The target is the flagellar biosynthesis protein FliS from a Paracoccaceae bacterium: MQFEKVAKAYRKTDMFGAAEARDPETVVIMVMDELIKAVKTFHKNISIKTGDLISRSKSFSRAISVIYMLQSSLDLERGEQIAYDLFRLYEFLRIHLIKDLRTGSVNKSSTALNSIVDIKTAWLNVAKD

The starting design is a 78-residue minibinder: MSDEEEEREEILRIVKVLSENFGIDPAAQKQLVEKLLRRAENGNFPDLLRRLKKVLRVIARFRGSSFDEEFEEIFRDD

This is the structural model for those sequences.
Amino acid sequence: MQFEKVAKAYRKTDMFGAAEARDPETVVIMVMDELIKAVKTFHKNISIKTGDLISRSKSFSRAISVIYMLQSSLDLERGEQIAYDLFRLYEFLRIHLIKDLRTGSVNKSSTALNSIVDIKTAWLNVAKD
Amino acid sequence: MSDEEEEREEILRIVKVLSENFGIDPAAQKQLVEKLLRRAENGNFPDLLRRLKKVLRVIARFRGSSFDEEFEEIFRDD
């Protein structure tokens, strides 16, 4: 249900409807892309001295919101080990986004982002062709 | 059970697990399974299965890594 809210917001943004009706694998990629884009924008603007502070704040908040939606979609009571693995990865990213925000420099949130990119890439290879 | 039937069943199981954890609802899951199996019909079940196992393996990397160890330390200190 909560993941459908994120997917619905994406379909609303892409109101020409490519993801809504027929491509569930594409919706997953779109949500992961939104997270990756938000984190990359946050990293680009992370320095208080050189970054765009509005972009920094907005992209951080967006990343946290997408993480919350991804974590909320997991069934930790009935989920297999994979649900716990995903929850821990998302939580690691969340925690280190907060730490990197406080230090004003990119550190382990970059490592966590790379793991998300790897999952998206592997899923793309299932969905293509 | 033939090797192809075993591969097909394993594909169904993995797609179900991944779909549930990616938040794909049951109706959309059915569409995805049909699409993937149709694309693999001409002897491509081993390749599809390999790609699906790769997704599981990438996600599982978190288990037992320094990544996972650091995660446990962060939450233990609170």

The site on FliS is mostly helical. The binder's first three helices cover a hydrophobic surface that includes the target's Val28, Met32, Ile82, Leu86, Ile119 and Trp123, bordered by a loop running from Leu74 to Glu80. Its fourth helix lies along the target's Arg88 to Ile95. Every structure and outcome here is computed, with no assay behind it.

The first mutant changes Leu18 to Met in the binder's first helix, where the leucine rests against the target's Trp123. The variant is a drop, predicted to bind far worse. Methionine still reaches Trp123, but the pose shifts, and the binder's Phe22 loses its own contact with that ring. Leucine's branched shape may brace this area better than a flexible chain.

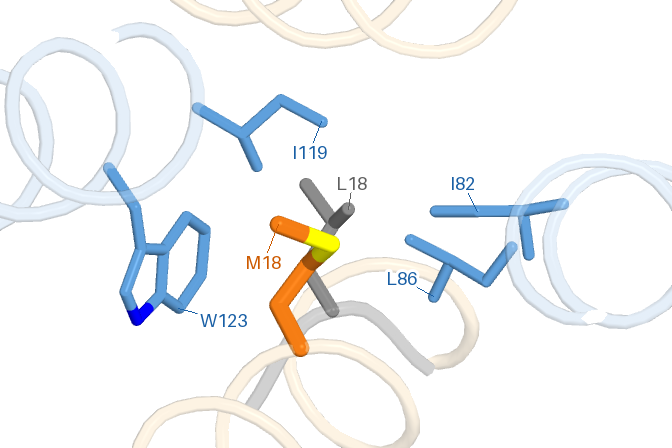
Leu18 to Met near the target's Ile82, Leu86, Ile119 and Trp123, with the old binder laid onto the new pose (old side chain gray, new one orange, target residues blue). In every panel, a dashed line is a polar contact in that particular model; the discussion ignores those that don't recur across predictions.

Next come Ile24 to Trp, in a loop touching the target's Pro24 and Val28, and Asp68 to Gln, where the aspartate grazes the target's Arg88. Together they make predicted binding much weaker. Gln68 finds no steady partner, while the new tryptophan extends to Trp123 as Phe22 loses touch with it. The bulky ring may be crowding its neighbor, though either swap could be responsible.

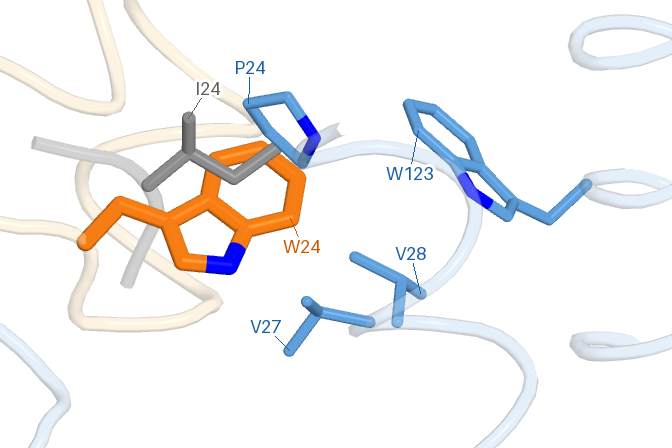
Ile24 to Trp beside the target's Pro24, Val27, Val28 and Trp123.

Phe22 to Glu replaces a ring nestled among the target's Val28, Met32 and Trp123. This variant behaves as a badly compromised binder in the prediction, which cannot place it reliably. The likely cost is putting a charge among greasy side chains, with nothing to replace the water it sheds.

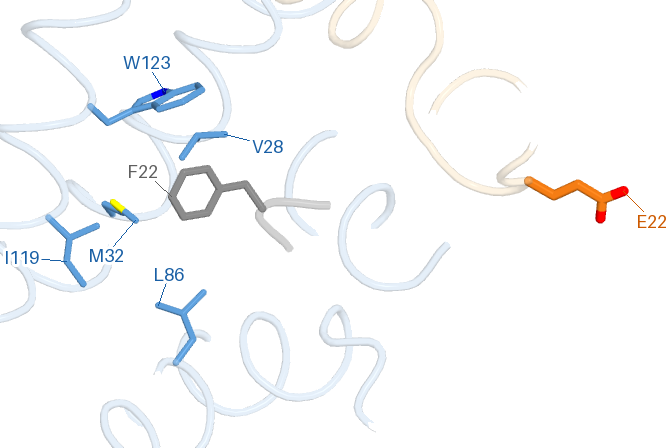
Phe22 to Glu, laid onto the earlier design's pose, with the target's Val28, Met32, Leu86, Ile119 and Trp123.

Val17 to Leu arrives with Glu20 to Gly, both in the first helix. The valine touches the target's Glu80 and Ile82, and the glutamate brushes its Ser73. This variant is expected to associate more readily, and it becomes the working design. Leu17 lies against the target's Gly79 and Glu80, and the binder's Asn21 gains hydrogen bonds to the backbone of Asp75 and Gly79. Perhaps leucine's reach and the room left by glycine let the target's loop settle closer, but their shares cannot be separated.

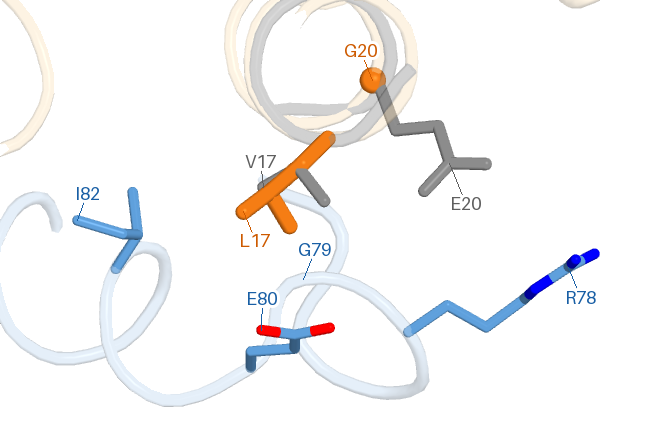
Val17 to Leu and Glu20 to Gly, with the target's Arg78, Gly79, Glu80 and Ile82.

The next mutant pairs Leu17 to Thr, at that same loop contact, with Asp68 to Glu, where the aspartate now forms a salt bridge with the target's Arg88. Next to the working design, its predicted binding is far worse. The bridge survives, but Thr17 touches Ile82 instead of the loop, and Asn21 loses its backbone hydrogen bonds. That casts suspicion on the shorter, more polar threonine without isolating it.

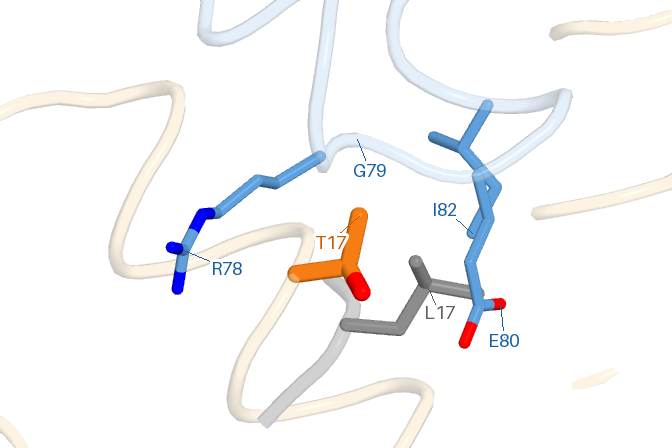
Leu17 to Thr near the target's Arg78, Gly79, Glu80 and Ile82.

In the third helix, Arg51 to Ile and Phe62 to Leu are tried together. The arginine hydrogen-bonds to the backbone of the target's Asn125, and the phenylalanine sits against its Leu89 and Ser115. With these swaps, the modelled binder appears to hold on much less tightly. No trustworthy pose emerges, so it is unclear whether the missing hydrogen-bond donor or the missing ring matters more.

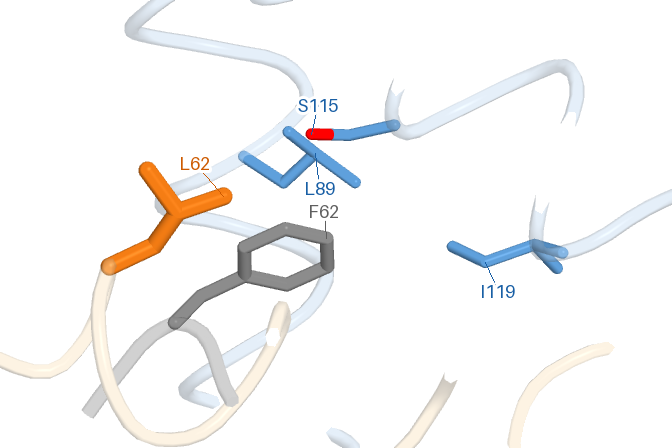
Phe62 to Leu, with the target's Leu89, Ser115 and Ile119.

Phe22 to Leu and Leu32 to Ala shrink side chains that both meet the target's Trp123, with Leu32 also touching its Glu25. The pair is a drop, with far weaker predicted binding. Leu22 no longer reaches Met32, and Ala32 touches only the target's Pro24. Both remain hydrophobic, so the probable trouble is lost volume.

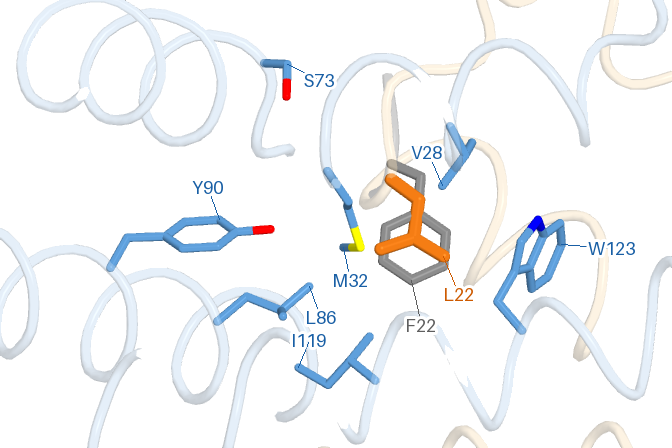
Phe22 to Leu among the target's Val28, Met32, Ser73, Leu86, Tyr90, Ile119 and Trp123.

Glu70 to Ala removes a fourth-helix side chain that lies on the target's Phe92, hydrogen-bonds to His96 and forms a salt bridge with Lys108. The swap leaves predicted binding about the same, and the working design stays. Alanine keeps none of those contacts. Polar pairs near an interface's edge compete with water, which may be why these count for so little.

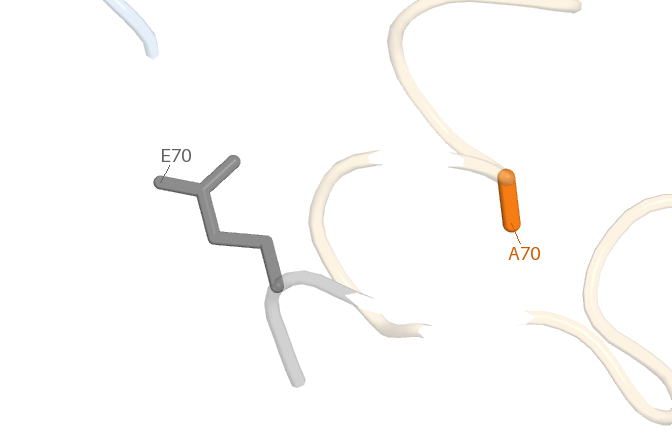
Glu70 to Ala, with the old binder laid onto the new pose and no target residue close enough to draw.

Nearby, Phe67 to Ile alters a contact with the target's Phe92, and Phe71 to Tyr alters one with its Phe87, Arg88 and Glu91. The variant is computed to be roughly equivalent to the working design and is not kept. Ile67 still meets Phe92, and Tyr71 holds Arg88 and Glu91. This stretch seems to accept different shapes of nonpolar surface.

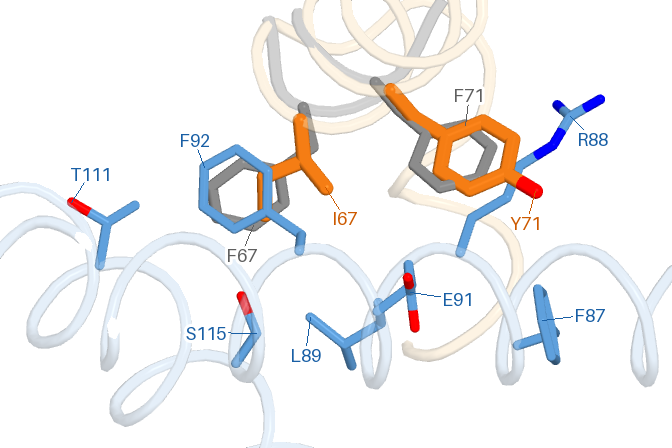
Phe71 to Tyr and Phe67 to Ile along the target's Phe87, Arg88, Leu89, Glu91, Phe92, Thr111 and Ser115.

Arg39 to Asn comes with Ile74 to Phe. The arginine hydrogen-bonds to the backbone of the target's Ala127 and Lys128 and touches Asp129, while the isoleucine rests on its Ile95. The variant should associate about as readily, by prediction, and is set aside. Asn39 keeps only the Asp129 contact, and Phe74 stays on Ile95. Bonds to the target's tail may be dispensable, unless the larger ring offsets their loss.

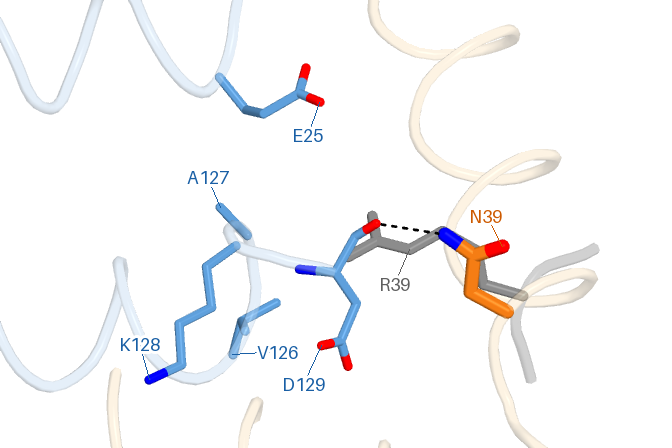
Arg39 to Asn beside the target's Glu25, Val126, Ala127, Lys128 and Asp129.

Another mutant combines Leu36 to Val, where the leucine touches the target's Val126, with Val58 to Glu, where the valine lies on its Asp118 and Ile119. Against the working design, it is predicted to bind far worse. Val36 makes no lasting contact, and Glu58 brings a negative charge close to Asp118. Lost packing and repulsion could both contribute.

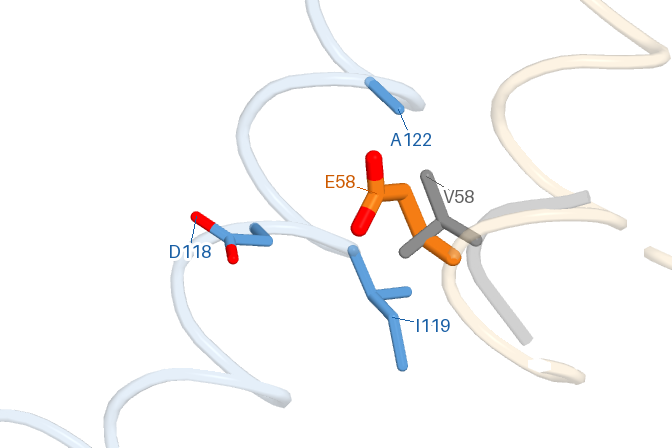
Val58 to Glu next to the target's Asp118, Ile119 and Ala122.

Arg51 to Met and Phe67 to Met revisit the hydrogen bond to the target's Asn125 and the contact with its Phe92. With both, the modelled binder appears to bind just as tightly, so the working design stands. Met51 simply leans on Asn125, while Met67 spreads over Leu89, Phe92, Thr111 and Ala112. Evidently the arginine's bond is not essential here, which hints that Phe62 was the costlier loss earlier, though isoleucine may also fit position 51 poorly.

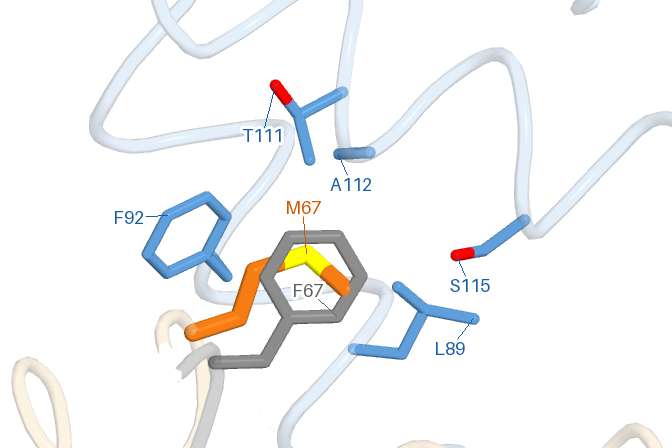
Phe67 to Met with the target's Leu89, Phe92, Thr111, Ala112 and Ser115.

Lys35 to His changes a second-helix residue that forms salt bridges with the target's Asp23 and Glu25. It is a drop, predicted to bind worse. Histidine manages just a hydrogen bond to Glu25. Being shorter and mostly neutral, it is probably a poor match for this acidic patch.

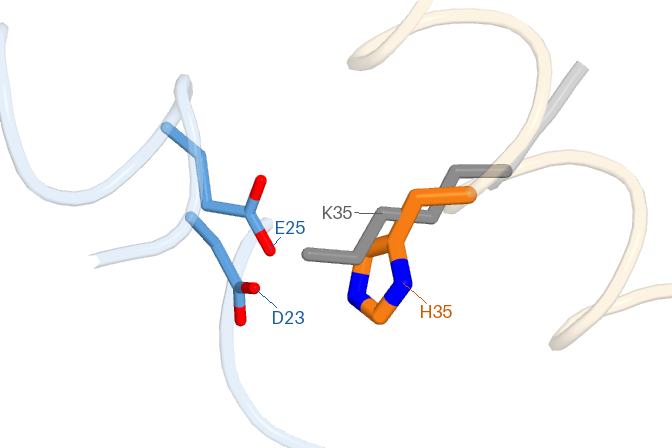
Lys35 to His facing the target's Asp23 and Glu25.

Asn21 to Ala removes an amide that hydrogen-bonds to the backbone of the target's Asp75 and Gly79, from a residue that also touches Leu74 and Ala83. The swap improves predicted binding, and this mutant becomes the working design. Ala21 tucks against Ile82 and Ala83, the binder's Gly20 bonds backbone to backbone with Asp75, and Phe22 gains the target's Leu86. A small nonpolar side chain apparently lets the helix sit more snugly, outweighing the lost bonds.

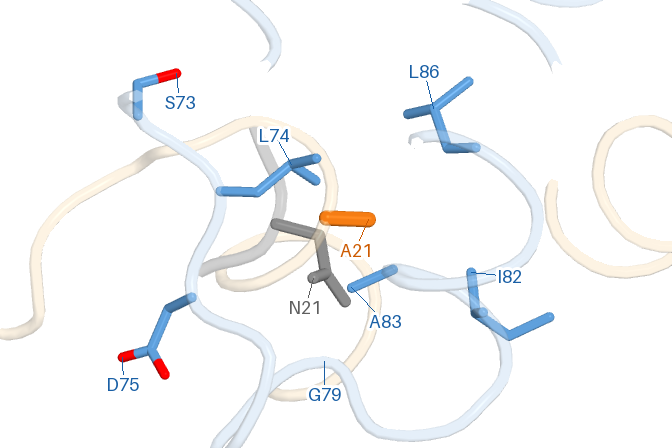
Asn21 to Ala among the target's Ser73, Leu74, Asp75, Gly79, Ile82, Ala83 and Leu86.

Ser19 to Ala alters a residue that only skims the target's Arg78. The variant behaves as an equivalent binder in the prediction and is not carried forward. Alanine is just as distant a partner, so the hydroxyl was probably doing little.

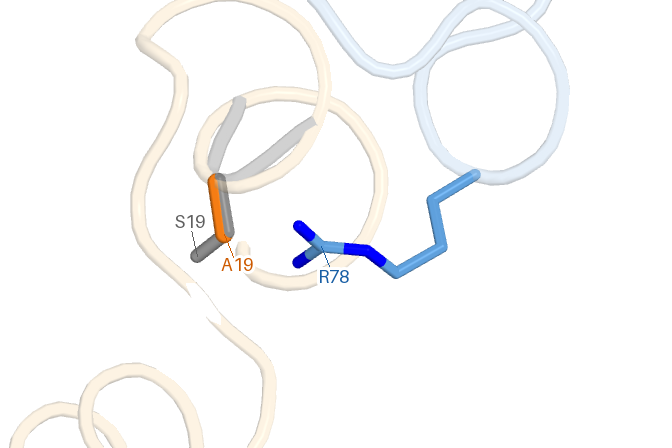
Ser19 to Ala near the target's Arg78.

Phe22 to His is paired with Arg39 to Asp. The phenylalanine now touches the target's Val28, Met32, Leu86, Ile119 and Trp123, and the arginine reaches its Ala127 backbone and Asp129. The variant is expected to associate much less readily. His22 retains only Val28, and Asp39 hardly meets Asp129. Since asparagine was tolerated at 39, the smaller, polar ring at 22 is the likelier culprit, although a new acid near the target's acidic tail may add to the damage.

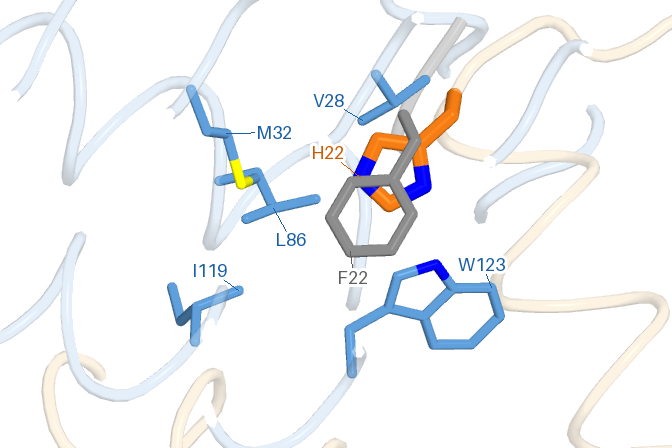
Phe22 to His with the target's Val28, Met32, Leu86, Ile119 and Trp123.

The best design overall carries Val17 to Leu, Glu20 to Gly and Asn21 to Ala, and is predicted to bind far better than the start, with a confidently modelled interface: MSDEEEEREEILRIVKLLSGAFGIDPAAQKQLVEKLLRRAENGNFPDLLRRLKKVLRVIARFRGSSFDEEFEEIFRDD

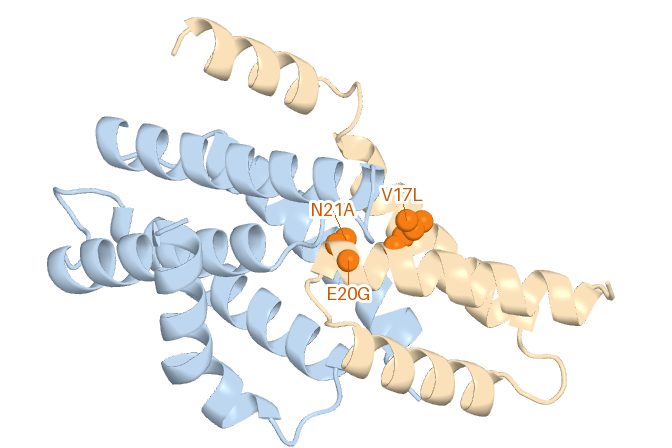
The final complex, with the target in pale blue, the binder in pale orange and the side chains that differ from the start as orange spheres.

For this target, the predictions favor a binder that fills the hydrophobic surface around Trp123, with a large nonpolar ring at binder position 22 and leucine at 18. Beside the target's Leu74 to Glu80 loop, they favor leucine at 17 together with glycine at 20, and a small nonpolar residue at 21. A long, positive side chain at 35 suits the target's Asp23 and Glu25. Paired swaps suggest, less firmly, keeping Ile24, Leu32, Leu36, Val58 and Phe62. Binder positions 19, 39, 51, 67, 70, 71 and 74 each tolerate at least some change. The things to avoid appear to be charge or lost volume at 22, extra bulk at 24, and an acid facing the target's Asp118.